User: The target is the EIIB component of the N-acetylglucosamine-specific PTS system from Streptomyces coelicolor, and the binder is a nanobody.

Target: MASKAEKIVAGLGGIDNIDEIEGCITRLRTEVNDPALVNEAALKAAGAHGVVKMGTAIQVVIGTDADPIAAEIEDMM

Starting design: EVQLVESGGRLVRTGGSLRLSCAASGFTSSADADGWFRQAPGKEREVVAAISTWRGRTWHADFVKGRFTISRDNAKNTVYLQMNSLKPEDTAVYYCAAVGFDEGGGVDTATVYWGQGTQVTVSS

Here is the predicted structure of the unmutated complex.
């Protein structure tokens, strides 16, 4: 069973697509290499309340677990 | 109050050039990213180019790559879109956008802030 962090990584196009990630209160601030690989529907299914795409800058609003999720994802990198 | 004001849109001929400007005010902290979007009549709004204030990284959609360049003047808090080799299919309303971010936790939900739009028309 995939964790919430693992599901979010998949929605961001896989761990190799993530260049930078940081938790910020209720958001994950990310930079990705290829924004075409970002699957917004998958991120929402993983528990995101909102997704903002602006080129390679992807923000995922996930709630108060943003910092621990970012830490889990950083450990995968 | 956050305000984004676009300028520079006008009628130009095919092959011409334009520079669009987007002046931002009212941010309590810097935006995470700025972008240019466009919407032609009867079409969905689409992203044209973006610039990250976090890392200074730029991104351009494939349909404008090599023709358009996004840039930012931090001293003026202004984002530009240099548009070269314009084609009739570039005709659209161009919107600037910014993603708001506040380190102090004062923003309940970060959303995209939009300008009013500036019309670009490219004639044959």
């Amino acid at each position: 069973m995939a964790s919430k962090a693992e599901k979010i990584v998949a929605g961001l196009g896989g761990i190799d697509n993530i260049d930078e990630i940081e938790g910020c209160i209720t958001r994950l601030r990310t930079e990705v290499n290829d924004p075409a690989l970002v699957n917004e529907a998958a991120l929402k299914a993983a528990g995101a309340h909102g997704v903002v795409k602006m080129g390679t800058a992807i923000q995922v609003v996930i709630g108060t677990d943003a910092d621990p999720i970012a830490a889990e994802i950083e450990d995968m990198m | 109050e956050v305000q984004l004001v676009e300028s520079g849109g006008r009628l130009v001929r095919t092959g011409g050039s334009l520079r669009l400007s987007c002046a931002a005010s009212g941010f309590t902290s810097s935006a995470d990213a700025d972008g240019w979007f466009r919407q032609a009549p009867g079409k969905e709004r689409e992203v044209v180019a973006a610039i990250s204030t976090w890392r200074g990284r730029t991104w351009h959609a494939d349909f404008v790559k090599g023709r358009f360049t996004i840039s930012r003047d931090n001293a003026k808090n202004t984002v530009y879109l240099q548009m070269n080799s314009l084609k009739p299919e570039d005709t659209a309303v161009y919107y600037c956008a910014a993603v708001g971010f506040d380190e102090g936790g004062g923003v309940d939900t970060a959303t995209v802030y939009w300008g009013q739009g500036t019309q670009v028309t490219v004639s044959s």

How does it sit?

Model: It lies mainly against the target's strands. Numbering each chain sequentially, binder D32 in CDR1 pairs with target R27 and R29. In CDR2, W54 covers target E20 to E22 and R29 to E31, while binder R55 and R57 meet acidic residues. Binder A33, F37, A50 and V99 surround target M54. All structures and binding effects here are computed predictions, not experimental findings.

User: The first step changes the binder's W to L at position 54, A to T at 98, F to D at 101 and D to W at 102. What happens?

Model: It scores about level with the start, which stays the running best. The smaller L54 loses target I21 and T30, while D101 trades packing against target R27 for a salt bridge. These effects may offset each other.

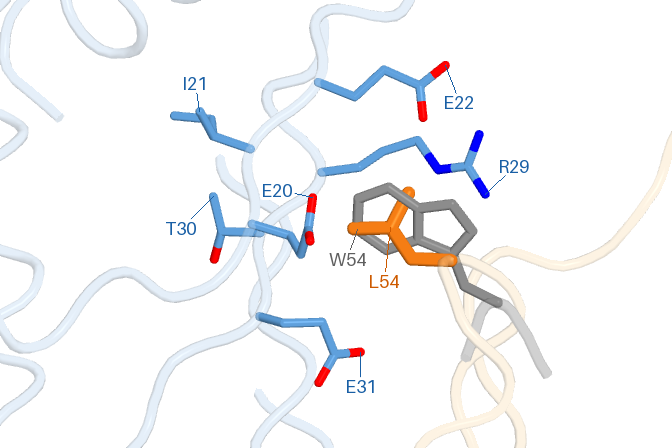
W to L at 54 near target E20 to E22 and R29 to E31, with the old side chain gray, the new orange and target residues blue. Here and below, any dashes link polar atoms that lie close in one sampled model; the discussion ignores those that don't recur across predictions.

User: And T to N at position 111?

Model: The score hardly moves, so T111 stays. This CDR3 threonine has no lasting contact, and asparagine only grazes target R27.

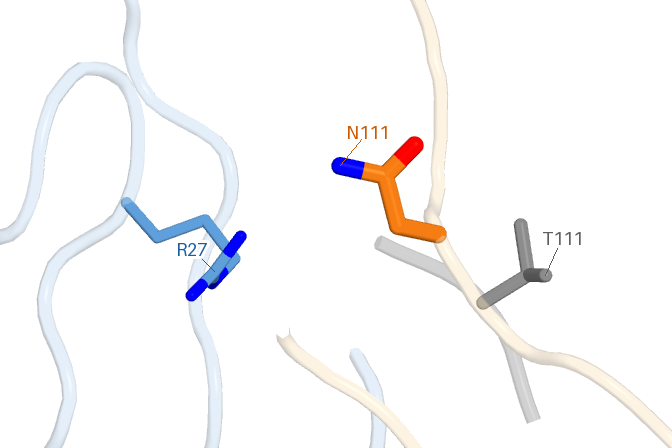
T to N at 111 beside target R27.

User: What about D to M at position 34?

Model: It scores slightly above the start and becomes the running best. Either residue only brushes target M54, so direct contact explains little. Removing a charge near that nonpolar side chain may help.

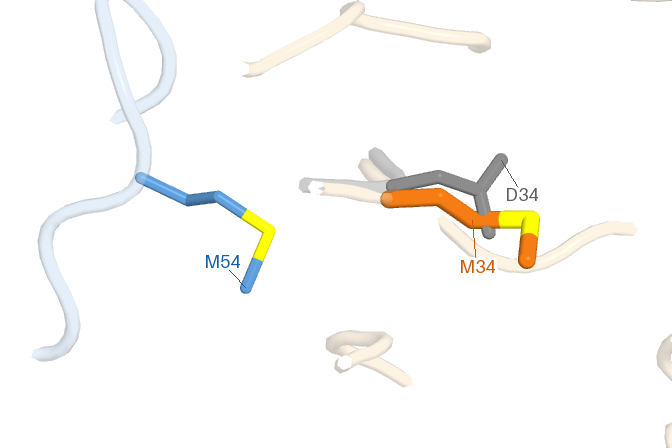
D to M at 34 beside target M54.

User: W to F at position 54?

Model: This mutation is predicted to destabilize the complex and is dropped. Tryptophan spans two target strands and hydrogen-bonds to target E22, whereas the variant cannot be placed reliably. Phenylalanine's smaller ring and missing donor may be why.

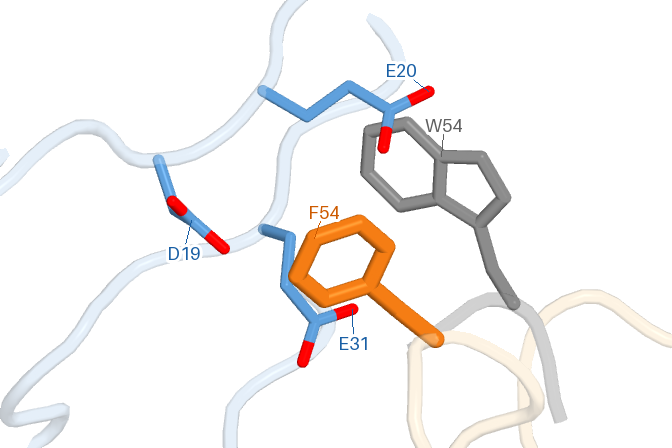
W to F at 54 near target D19, E20 and E31, with the old binder overlaid on the new pose.

User: How does D to S at position 108 fare?

Model: It roughly ties with the running best, and D108 stays. A backbone hydrogen bond to target T26 gives way to faint contact with target T26 and V61, apparently at little cost.

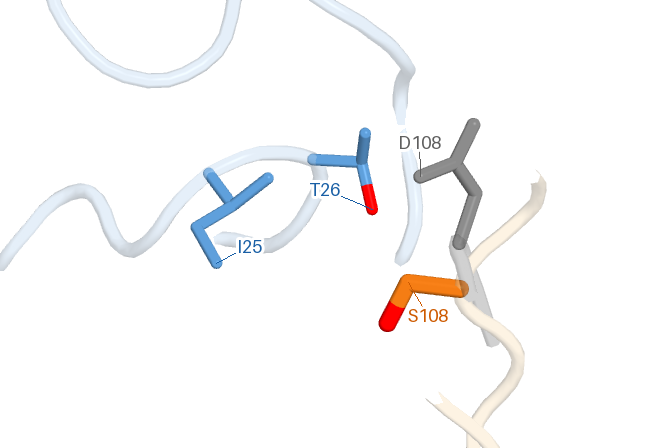
D to S at 108 near target I25 and T26.

User: Suppose a step combines A to D at position 33, R to H at 55, W to K at 59 and D to L at 108?

Model: It scores far below the running best, with no dependable pose. Previously, A33 touched target M54, R55 paired with target E20, W59 lay against target P35, G55 and T56, and D108 bonded to target T26. Putting charges at packing sites could hurt, but no mutation is isolated.

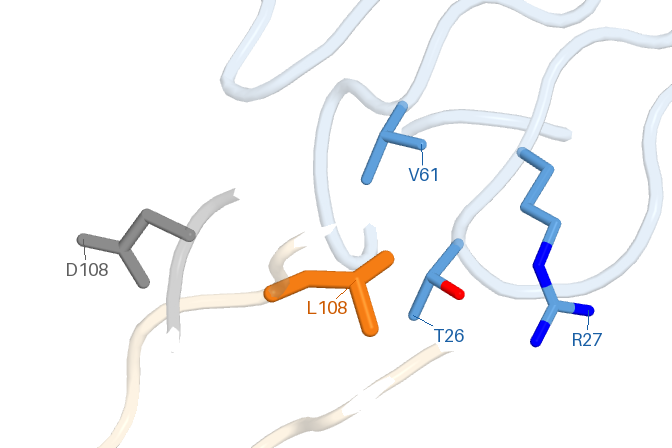
D to L at 108 near target T26, R27 and V61, with the old binder overlaid on the new pose.

User: What of D to E at position 32, W to D at 54, R to H at 57 and A to N at 98?

Model: The set is predicted to destabilize the complex greatly, and its placement is uncertain. Plausibly, D54 is repelled by the target acids that tryptophan covered, and histidine cannot replace R57's salt bridge to target D19.

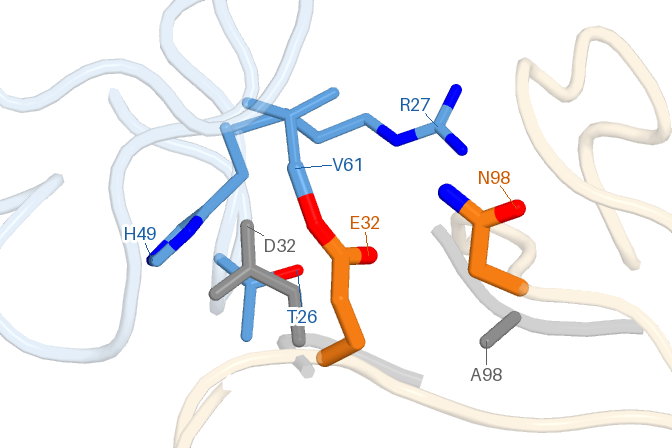
D to E at 32 and A to N at 98 with target T26, R27, H49 and V61, the old binder overlaid on the new pose.

User: W to Y at position 54, V to F at 99 and F to Q at 101?

Model: Together they score about the same as the running best and are not kept. Y54 retains only target E20 and E31, whereas the larger F99 adds target K53 and A57, perhaps compensating. Position 101 skims target R27 either way.

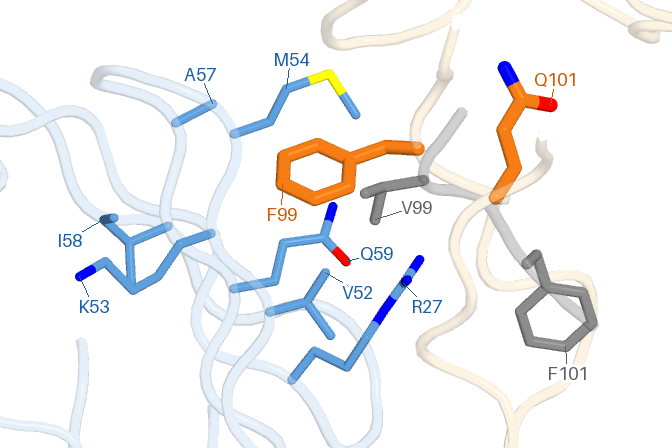
V to F at 99 and F to Q at 101 near target R27, V52, K53, M54, A57 and Q59.

User: How about E to L at position 103, A to P at 110 and V to T at 112?

Model: Predicted stability is essentially unchanged, so the running best stands. L103 finds no steady partner. P110 keeps target V52 and exchanges target Q59 for G50 and V61, while binder T112 largely lets go of target V52.

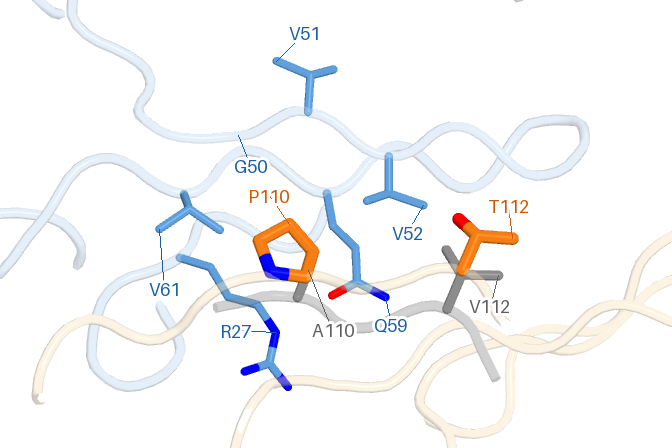
A to P at 110 and V to T at 112 near target G50, V52, Q59 and V61.

User: And D to N at position 32 alone?

Model: That scores below the running best. Asparagine rests against target R29 but loses the salt bridges to target R27 and R29 and the hydrogen bond to target Q59. Since the size is similar, the missing charge is the likely cause.

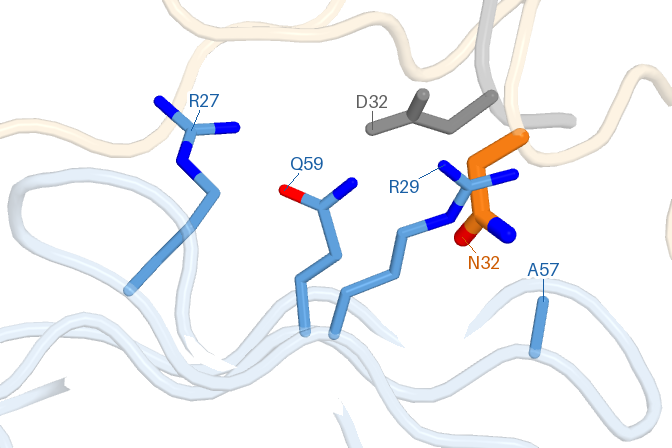
D to N at 32 near target R27, R29 and Q59.

User: What follows from A to L at position 33, M to T at 34 and V to T at 112?

Model: This step is predicted to stabilize the complex, and all three mutations enter the running best. Where alanine reached only target M54, leucine also reaches target A57 and Q59. Both threonines make only marginal contact. Fuller packing by L33 is a reasonable explanation, though it is not tested alone.

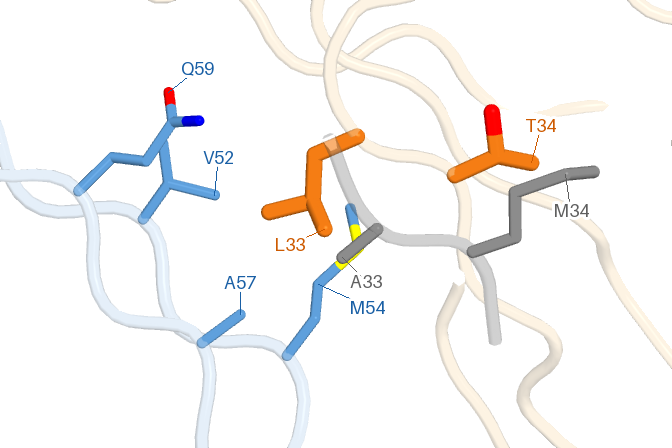
A to L at 33 and M to T at 34 near target V52, M54, A57 and Q59.

User: From there, D to E at position 32, T to Y at 53 and T to N at 111?

Model: The result scores below the running best, even though E32 adds a salt bridge to target R27. Y53 loses threonine's light touch on target R29, and N111 has no steady partner. Binder L33 also loses target Q59, but the cause remains unclear.

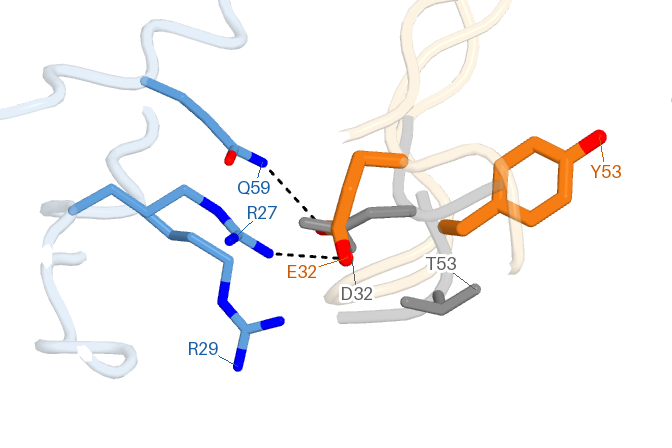
D to E at 32 and T to Y at 53 near target R27, R29 and Q59.

User: L to I at position 33?

Model: It scores far below the running best. Isoleucine meets the same target residues, M54, A57 and Q59, so those contacts do not explain the drop. Branching next to the backbone may fit this site poorly.

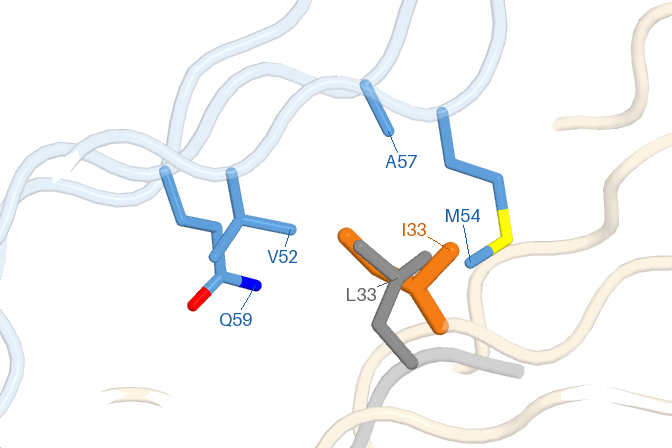
L to I at 33 near target V52, M54, A57 and Q59.

User: What about D to Q at position 32, R to K at 57, V to F at 99 and D to E at 108?

Model: Strong destabilization of the complex is predicted, and no trustworthy pose emerges. The old residues held target R29, E20 and R27 through salt bridges and target V52 through packing. Neutralizing binder position 32 may contribute, as with asparagine.

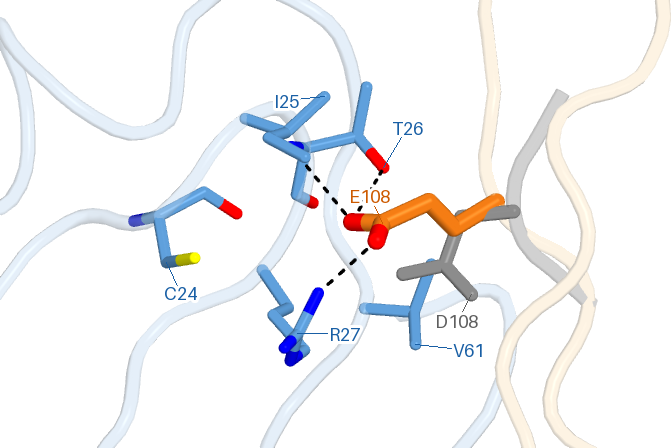
D to E at 108 near target I25, T26, R27 and V61.

User: G to V at position 100, D to S at 102, D to E at 108 and A to P at 110?

Model: This comes out about even with the running best and is not kept. E108 bonds more extensively to target T26 and R27, and P110 settles against target V52. However, V100 and S102 lack steady contacts, and binder D32 loses target R29 and Q59, possibly cancelling the gains.

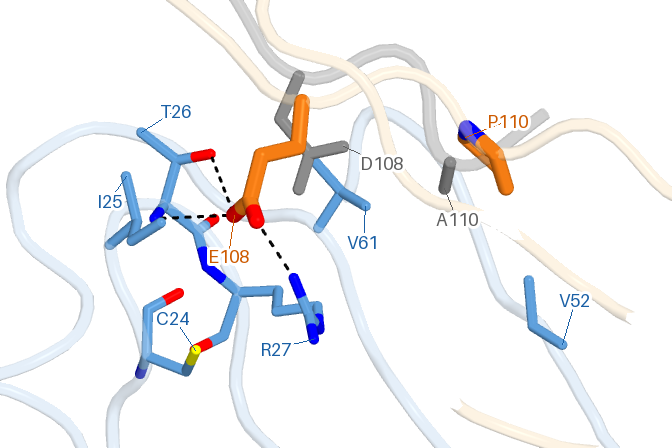
D to E at 108 and A to P at 110 near target I25, T26, R27 and V52.

User: And G to I at position 104?

Model: The mutation is predicted to destabilize the complex. Neither residue holds the target, so the effect is probably indirect: CDR3 may need glycine's backbone freedom here.

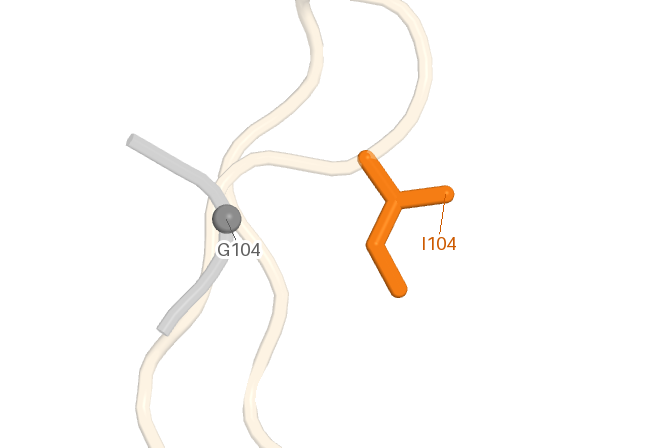
G to I at 104, with the old binder overlaid on the new pose and no target residue close enough to draw.

User: How do D to E at position 32, G to T at 100, E to L at 103 and A to P at 110 do?

Model: They score above the running best, and all four carry forward. The longer E32 bridges both target R27 and R29, where aspartate held only the latter. L103 gains target I25 and T26, and binder P110 and F101 lean on target V52, although T100 loses glycine's backbone bond to target R27. E32, L103 and P110 each appeared in earlier sets without benefit, so context seems to matter.

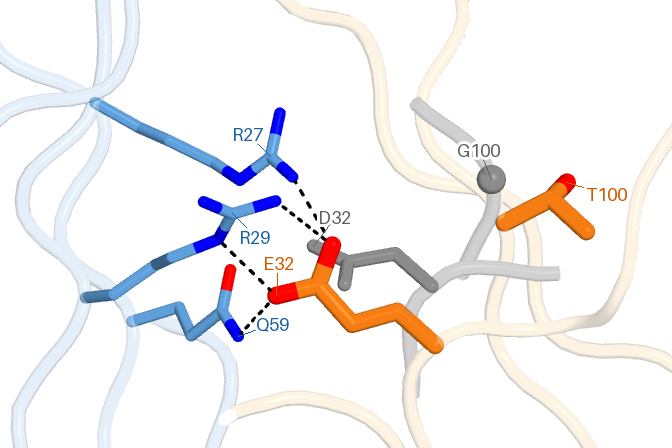
D to E at 32 and G to T at 100 near target R27, R29 and Q59.

User: T to V at position 109?

Model: No real change is predicted, and T109 stays. Neither of these similarly shaped side chains engages the target steadily.

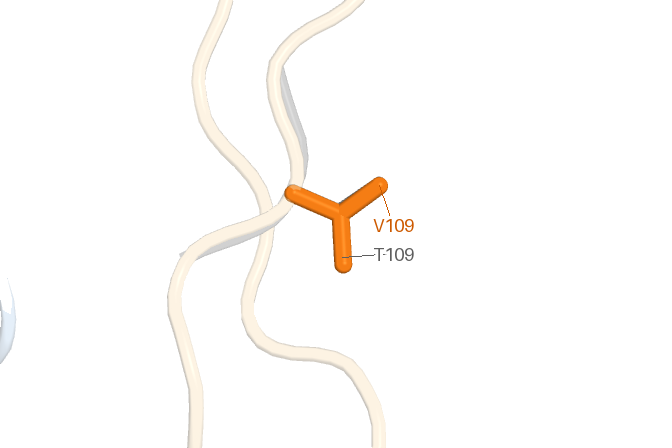
T to V at 109, with no target residue close enough to draw.

User: What about S to E at position 30, A to P at 31, T to M at 34 and V to T at 107?

Model: This step scores below the running best. Positions 30 and 31 still lack stable contacts, 34 still grazes target M54, and T107 sits more firmly against target H49. Binder L33 loses target A57, hinting that the CDR1 mutations shift that loop.

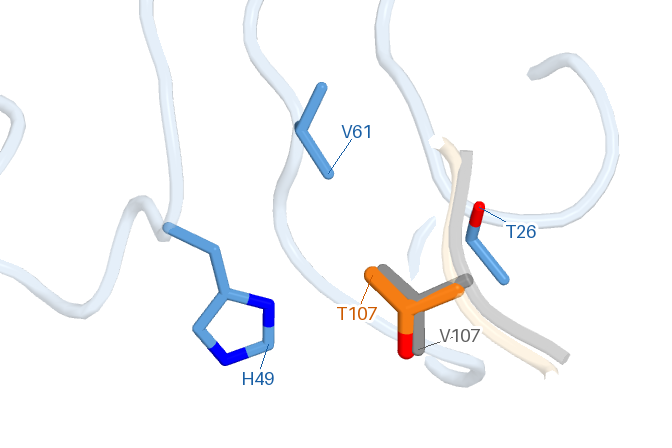
V to T at 107 near target T26, H49 and V61.

User: Which design is best overall, and what does this target want?

Model: The best carries E32, L33, T34, T100, L103, P110 and T112. It scores far above the start, with moderate confidence in its predicted interface.

Final design: EVQLVESGGRLVRTGGSLRLSCAASGFTSSAELTGWFRQAPGKEREVVAAISTWRGRTWHADFVKGRFTISRDNAKNTVYLQMNSLKPEDTAVYYCAAVTFDLGGGVDTPTTYWGQGTQVTVSS

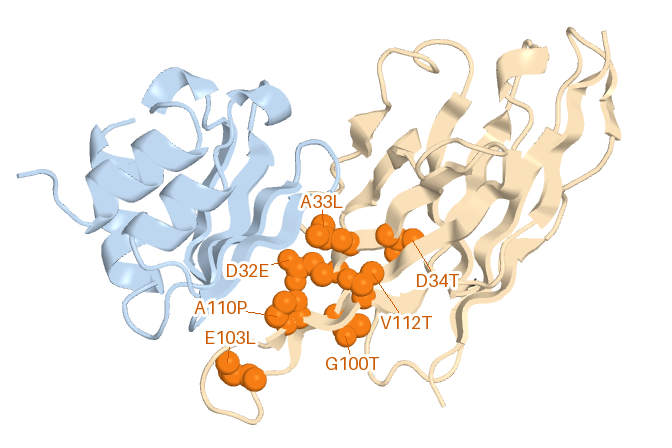
The final complex, with the target pale blue, the binder pale orange and side chains that differ from the start as orange spheres.

The predictions favor complementary charges around a nonpolar center. Acidic binder residues at 32 and 108 meet the target's R27 and R29 patch, while binder R55 and R57 face the patch of target D19, E20 and E31. Beside them, tryptophan at binder position 54 gives the broadest coverage.

Around target M54 and V52, they favor hydrophobic binder side chains: L33, F37, A50, V99, F101 and P110. Binder L103 extends the packing to target I25 and T26, and W59 to target G55 and T56. The clearer gains come from combinations, so individual credit is uncertain.

The predictions argue against neutralizing binder position 32, and against isoleucine at 33, phenylalanine at 54 or isoleucine in place of G104. They also disfavor replacing several charged or aromatic anchors across CDR1 and CDR2 at once.